User: What surface does this nanobody cover on its target, a MerR family transcriptional regulator from Spirochaetales?

The target, possibly a single domain: MTYSIGEVEELTGIKAHVLRYWEEVVPGFSPQKDLGGRRTYTQREVEIIFRLKYLINEKKFTAEGAGQQILEESQALEENADLIRQIHEARSELADTYLKLKRLSQACGQSAHTDSSEPQQHSSDA

The starting nanobody: QVQLVESGGGLVQAGGSLRLSCAVSGRTPDTYAVGWFRQAPGKEREFVATIFWKNGFTLYADSVKGRFTISRDTAKNMVFLQMNSLKIEDTALYYCAVGLSPEYSGVYGARDYDYWGQGTQVTVSS

Folding the sequences together gives this model.
Amino acid sequence: MTYSIGEVEELTGIKAHVLRYWEEVVPGFSPQKDLGGRRTYTQREVEIIFRLKYLINEKKFTAEGAGQQILEESQALEENADLIRQIHEARSELADTYLKLKRLSQACGQSAHTDSSEPQQHSSDA
Amino acid sequence: QVQLVESGGGLVQAGGSLRLSCAVSGRTPDTYAVGWFRQAPGKEREFVATIFWKNGFTLYADSVKGRFTISRDTAKNMVFLQMNSLKIEDTALYYCAVGLSPEYSGVYGARDYDYWGQGTQVTVSS
């Protein structure tokens, strides 16, 4: 779904010349143009416009500062999602390893104690 | 005078789903947006989602994107929040709010909304 500049003005209350100014100063905010050369805005771009409006008018950011804040938020979310995925994979691998070690310990009967005549082969589980 | 009645809260297990409803009554000729906010004990009220009444455009907090869906029934003056894949950190008192004017710069802040319901409790257990 795409929106015209007029639809965005009506929805957001941000005048077209302000939207064009934001395009010039906000990193990563560059709406596409249709076959007639008119700006079209995606759902994500309209979300960015509402976020910019909030940061500038409510939180008193400059337009450049608001754009930088949005960029940093997007990068942090991507980095956190990747880190969270890596943590889940590592936790899954550790759980599998723990279960394998526990089964081996139970199969060898080393959970209680051993005679002095056997080599001591056991692991401590936490 | 605008009145808002939330319903649909309750106790649900993590990973589960819940659907909140907000009935909007009274004089609402110029409803601009209807939003959901939440407040956990000891924390500030936080934006969750909003829907713009005229065209159905939706905005979400990053923490709920992909899990929560806001929708409206304009004939019944109702707004819904479908909450899927619920997490323990989603536990909060959920408020429905109506904003009548785009004069303020966004919909992310509580000050952008003119009328509030009493809230419905959502509790997510493990």

Model: It covers a mostly helical patch where the target's L11, F50 and Y54 are bordered by charged residues, including E10, E47, K53 and E58. The binder's CDR2 lies over the L11 side, and CDR3 reaches toward E58. Every structure and binding effect here is computed, not measured. Numbering runs sequentially along each chain, with no antibody scheme.

User: How does a variant with Y32L and G109K bind compared with the starting baseline?

Model: It is predicted to bind more weakly. In CDR1, Y32 hydrogen-bonds to the backbone of target L11, which a leucine side chain cannot do. In CDR3, lysine adds bulk where G109 grazes target Y54. The variant has no reliable pose, so either change could be responsible.

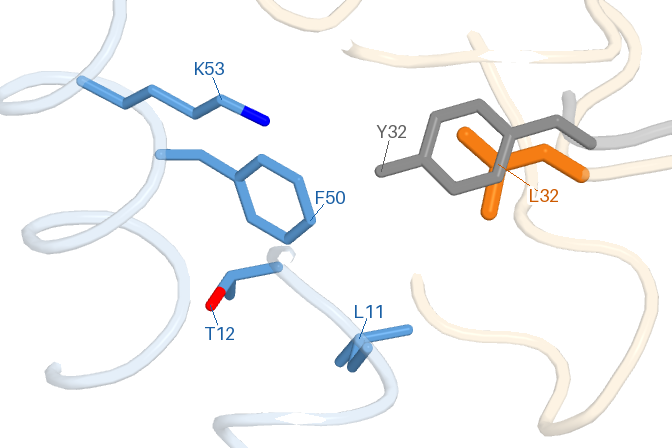
Y32L beside target L11, T12, F50 and K53, with the old side chain gray, the new one orange and target residues blue. Here and below, any dashes link polar atoms that lie close in one sampled model; only those that persist from model to model count as bonds in the text.

User: Is Y32I with F57I a stronger binder, a weaker one, or no different?

Model: Weaker, by prediction, and its placement is uncertain. Isoleucine also lacks the hydroxyl of Y32. In CDR2, the F57 ring spans target Y3, L11, Q43, V46 and F50, a pocket that a smaller side chain may underfill.

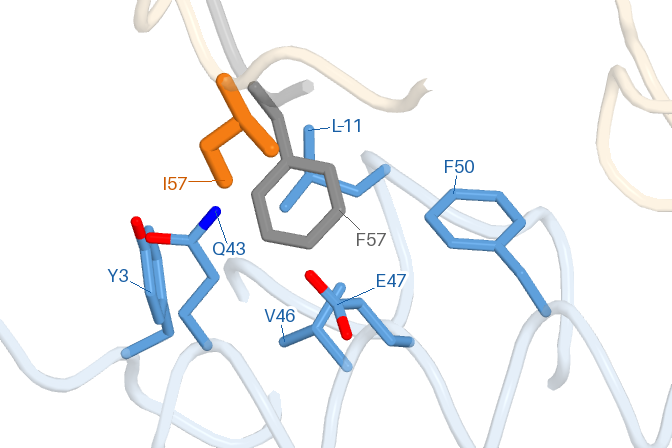
F57I among target Y3, L11, Q43, V46, E47 and F50.

User: Do N55D and G109Y sacrifice binding strength?

Model: Yes, predicted strength falls, with no dependable pose. N55 in CDR2 only brushes target L11, but aspartate might be repelled by the target's nearby glutamates. Tyrosine may also crowd the space that G109 leaves.

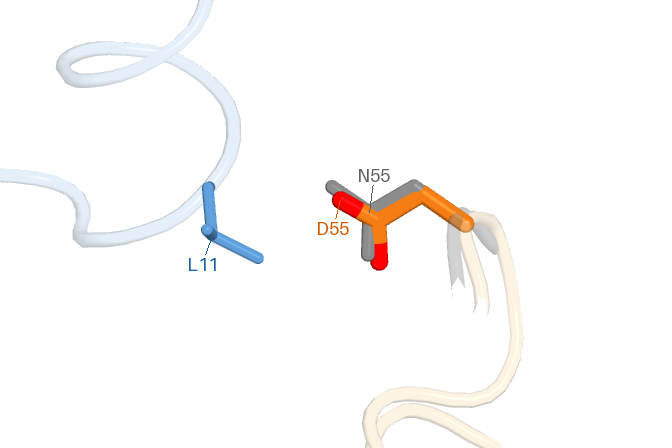
N55D near target L11, with the variant laid onto the earlier design's pose.

User: How does the variant with N55K and Y104F compare?

Model: It is predicted to bind more tightly and becomes the baseline. Binder position 55 trades light contact with target L11 for light contact with E7, whose charge suits lysine. In CDR3, position 104 loses its hydroxyl, and its backbone hydrogen bond moves from target K53 to N57. Neither change can take the credit alone.

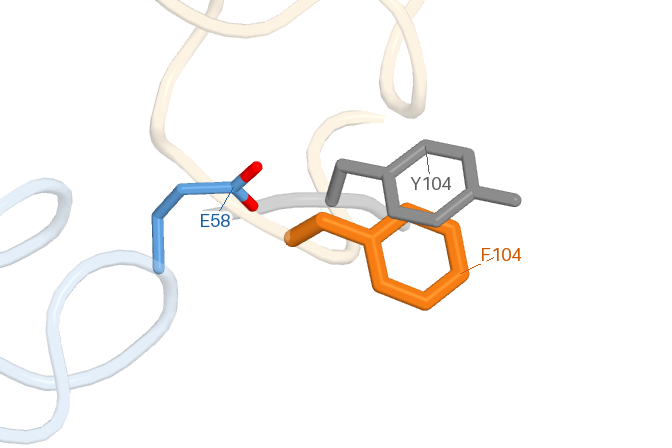
Y104F shown with target E58.

User: Where does F57I with Y108W fall: stronger, weaker or unchanged?

Model: Much weaker in the prediction, with no trustworthy pose. The broad F57 ring is removed again. Y108 in CDR3 rests against target F50 and Y54, where tryptophan may be too large.

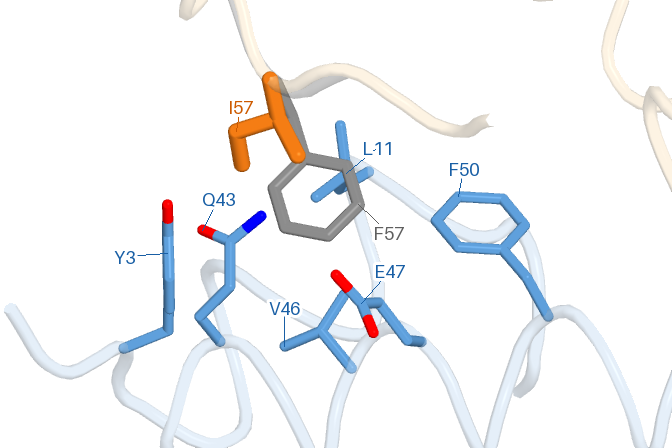
F57I overlaid on the earlier design's pose, among target Y3, L11, V46 and F50.

User: Do F52R and F104Y cost any strength?

Model: Yes, the predicted loss is large, and the binder finds no convincing placement. F52 in CDR2 lies against target L11 and F50, so arginine would put a charge on a greasy surface. F104Y restores the starting tyrosine at the position whose backbone bonds to target N57. I suspect the arginine more, though it isn't isolated.

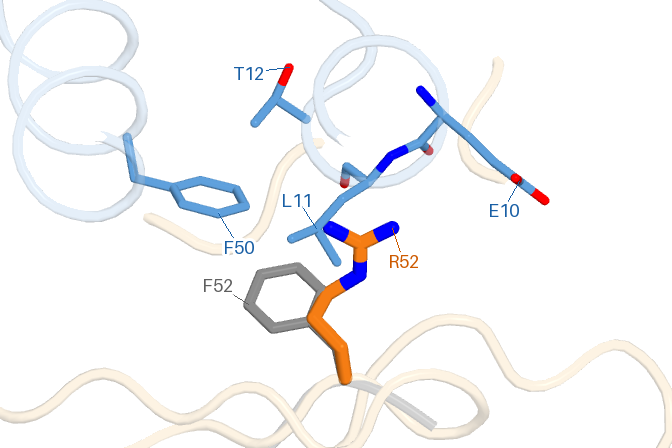
F52R near target E10, L11, T12 and F50, superimposed on the earlier design's pose.

User: How do P102F and G106S affect binding?

Model: The variant is expected to bind more weakly, and its pose is unresolved. The backbone of P102 hydrogen-bonds to target K53, while G106 skims target F50 and K53. Proline restricts a backbone and glycine permits unusual turns, so replacing them may reshape CDR3.

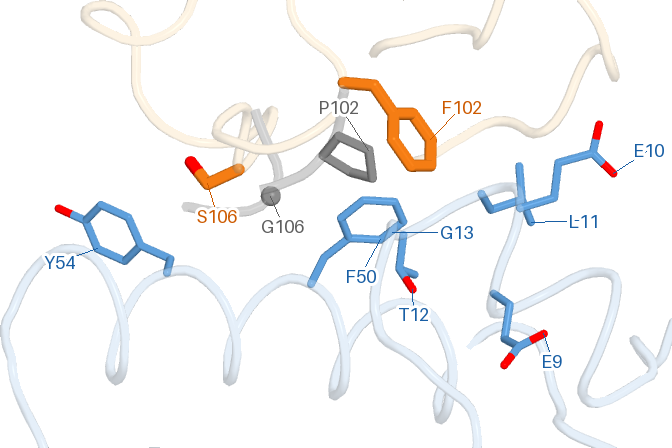
P102F and G106S with target residues including L11, G13, F50 and Y54.

User: How would you class F52W with G106E?

Model: As a weaker predicted binder, without a settled pose. Tryptophan keeps position 52 aromatic but needs more room against target L11 and F50. Glutamate at 106 could in principle pair with target K53, but it also puts a charge near the F50 ring.

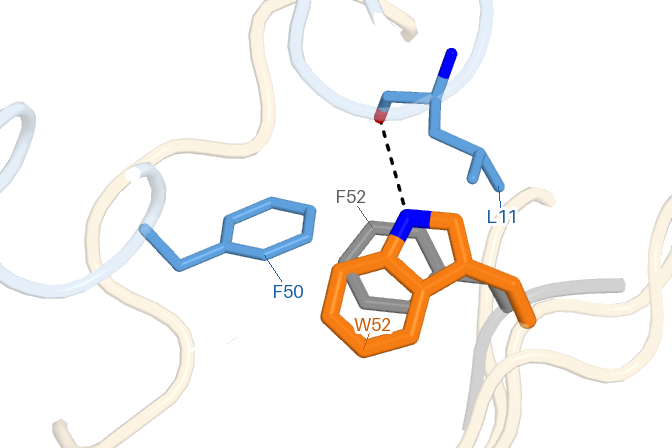
F52W beside target L11 and F50.

User: Is strength sacrificed with P102Y and S105Q?

Model: Yes, heavily, according to the prediction. The proline that bonds to target K53 again gives way to an aromatic residue, and glutamine lengthens the small S105, which sits against target E58. CDR3 may no longer fit, though no reliable pose confirms that.

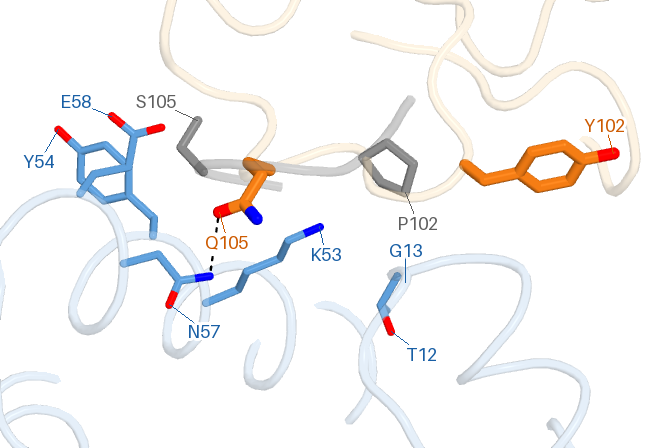
S105Q and P102Y with target G13, K53, Y54, N57 and E58.

User: How does F52R with G106I compare with the baseline?

Model: It is predicted to bind far more weakly and cannot be placed with confidence. Arginine again faces the nonpolar target L11 and F50. Serine, glutamate and isoleucine at 106 all appear in weaker variants, suggesting a need for glycine, but each comes with a second change.

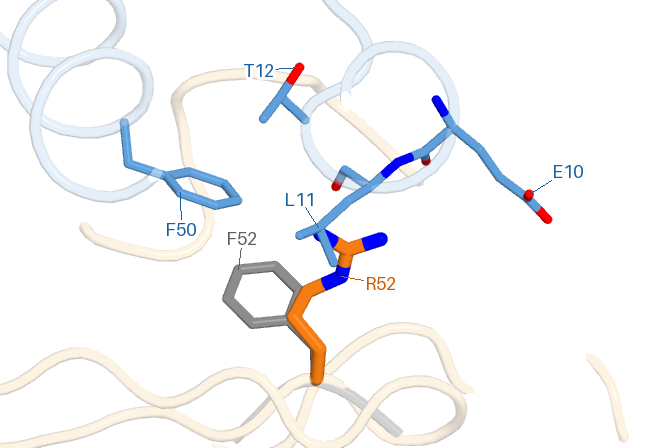
F52R laid onto the earlier design's pose, with target E10, L11, T12 and F50.

User: Stronger, weaker or the same for E103P with R111V?

Model: Far weaker as modelled, with an uncertain pose. In CDR3, E103 lightly touches target K53, and R111 lightly touches target E58. Such faint contacts hardly explain the drop. Losing both complementary charges, or constraining the loop with proline, might.

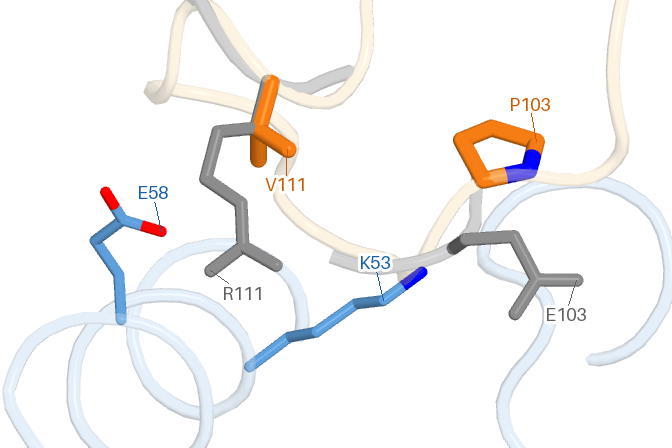
E103P and R111V near target K53 and E58, overlaid on the earlier design's pose.

User: Do P29S and F52I give up strength?

Model: No, predicted strength improves greatly, and this becomes the baseline. Position 29 in CDR1 has no lasting target contact before or after. I52 meets target L11 and F50 as phenylalanine does, while binder K55 now settles against L11 and binder V107 against F50. The compact isoleucine may let its neighbours move closer, although an indirect effect of P29S remains possible.

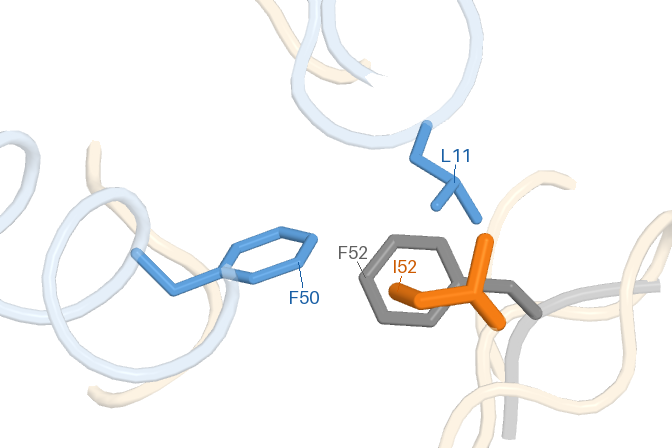
F52I beside target L11 and F50.

User: How does the variant with L59F and R111H bind?

Model: Much more weakly, the prediction says, and no clear pose emerges. L59 in CDR2 fits against target E47 and F50, where a rigid ring may be too bulky. Histidine also largely removes the positive charge of R111 near target E58.

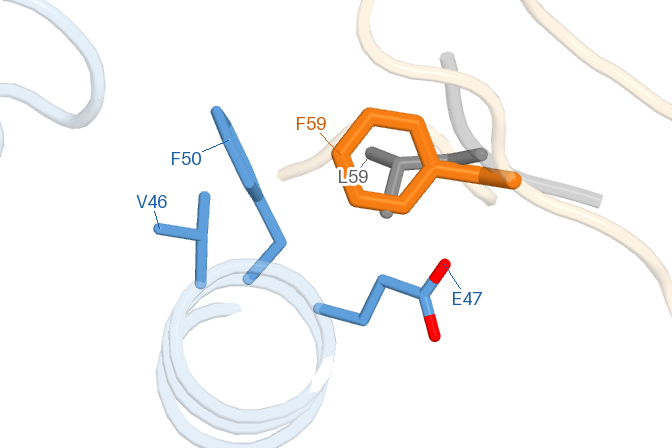
L59F near target V46, E47 and F50.

User: Which category fits V107Y with G109D?

Model: A much weaker predicted binder, lacking a dependable pose. Tyrosine may overfill the place V107 holds against target F50. G109 brushes target Y54 and E58, so aspartate would approach a like charge.

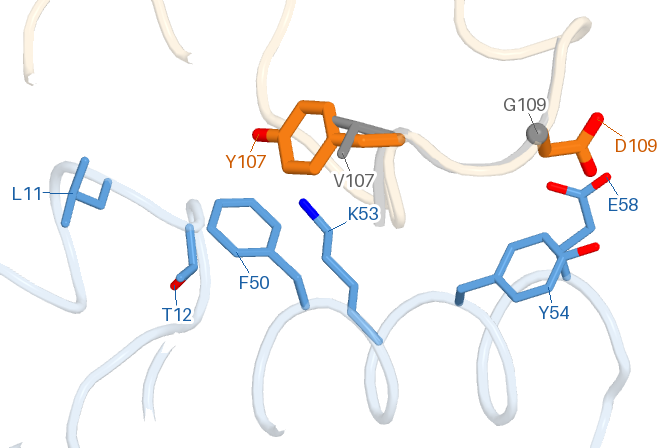
V107Y and G109D superimposed on the earlier design's pose, with target F50, K53, Y54 and E58.

User: Do I52M and Y108V sacrifice strength?

Model: Yes, computed strength drops sharply, and the placement is unreliable. Methionine is nonpolar but longer and more flexible than I52, so it may fit target L11 and F50 less snugly. Valine probably cannot cover target F50, R51 and Y54 as the Y108 ring does.

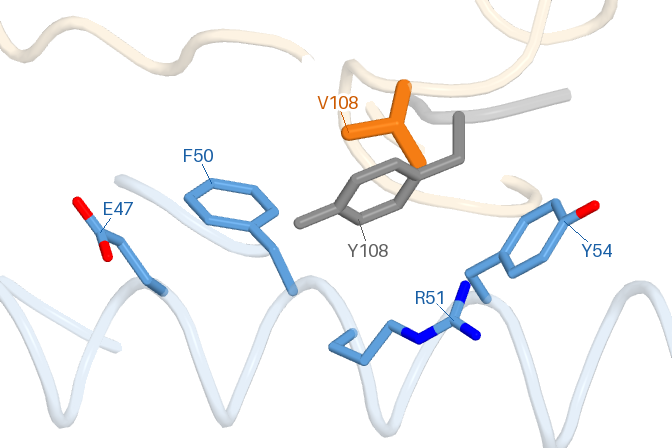
Y108V among target E47, F50, R51 and Y54.

User: How does K54Y alone compare with the baseline?

Model: It is predicted to bind more tightly and is carried forward. In the previous baseline, K54 in CDR2 only grazes target E10, whereas the tyrosine lies against target E7, E10 and L11. Binder K55 also shifts from target L11 to E7. This single change suggests that broad coverage here is worth more than a loosely engaged positive charge.

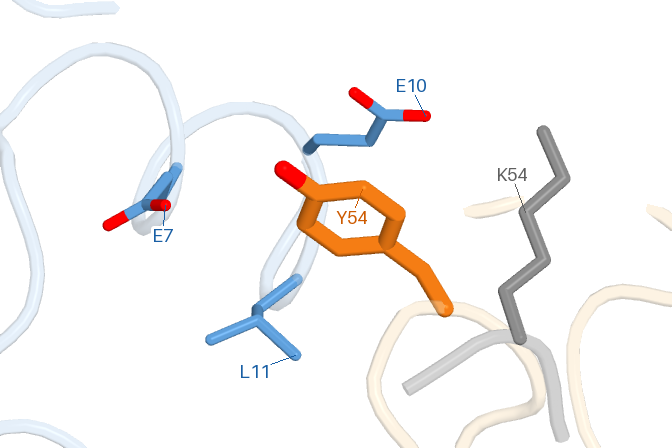
K54Y beside target E7, E10 and L11.

User: And is the binder's Y54L with S105K stronger, weaker or unchanged?

Model: Much weaker, by prediction. Leucine keeps contact with target E10 but loses E7 and L11. S105 hydrogen-bonds to target E58, yet lysine forms no salt bridge in its place and instead makes a backbone hydrogen bond with target K53. Binder P102 loses both its bond to K53 and its contact with target G13. Both loops seem to lose some grip, so the blame may be shared.

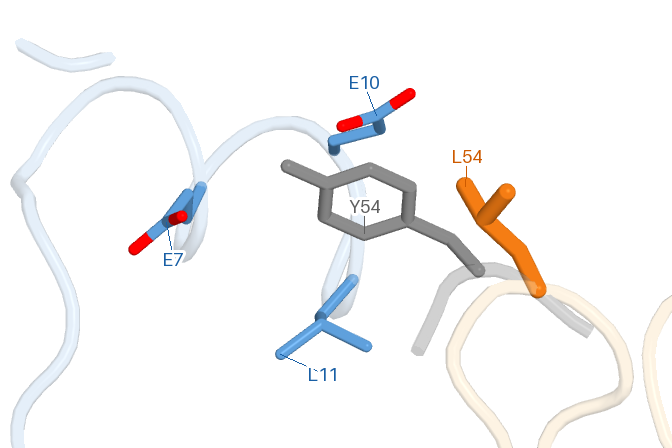
The binder's Y54L beside target E7, E10 and L11.

User: Which design is best overall?

Model: The one carrying P29S, F52I, K54Y, N55K and Y104F. It is predicted to bind far better than the start, with moderate confidence in its interface.

Its sequence: QVQLVESGGGLVQAGGSLRLSCAVSGRTSDTYAVGWFRQAPGKEREFVATIIWYKGFTLYADSVKGRFTISRDTAKNMVFLQMNSLKIEDTALYYCAVGLSPEFSGVYGARDYDYWGQGTQVTVSS

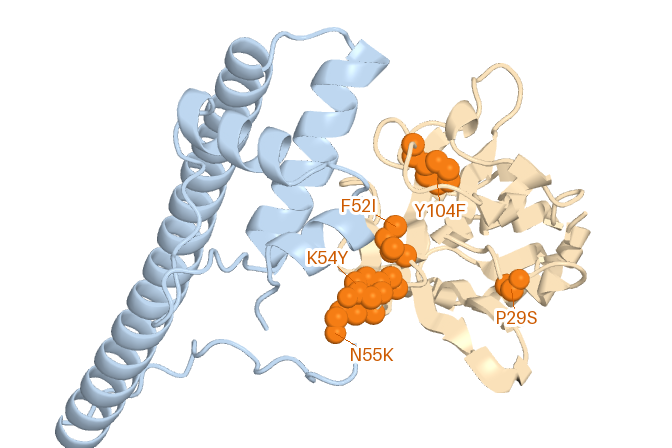
The whole final complex, with the target pale blue, the binder pale orange and side chains that differ from the start as orange spheres.

User: What does this target want from a binder?

Model: The predictions favor close, nonpolar coverage of target L11 and F50. On the binder, that means compact I52, a broad ring at F57, aliphatic L59 and V107, and Y108 against target F50 and Y54.

At the acidic edge, they favor binder Y54 lying over target E7, E10 and L11, with binder K55 forming a salt bridge to E7. Hydrogen bonds complete the interface: binder Y32 to the backbone of target L11, the P102 backbone to target K53, and S105 to target E58.

They disfavor charge or extra bulk at binder position 52, smaller side chains in place of the rings at 54, 57 and 108, larger ones at 59, 105 and 107, and replacing P102, G106, G109 or R111. These cautions come from paired changes, mostly without reliable poses, so they are less certain than the predicted benefit of tyrosine at binder position 54.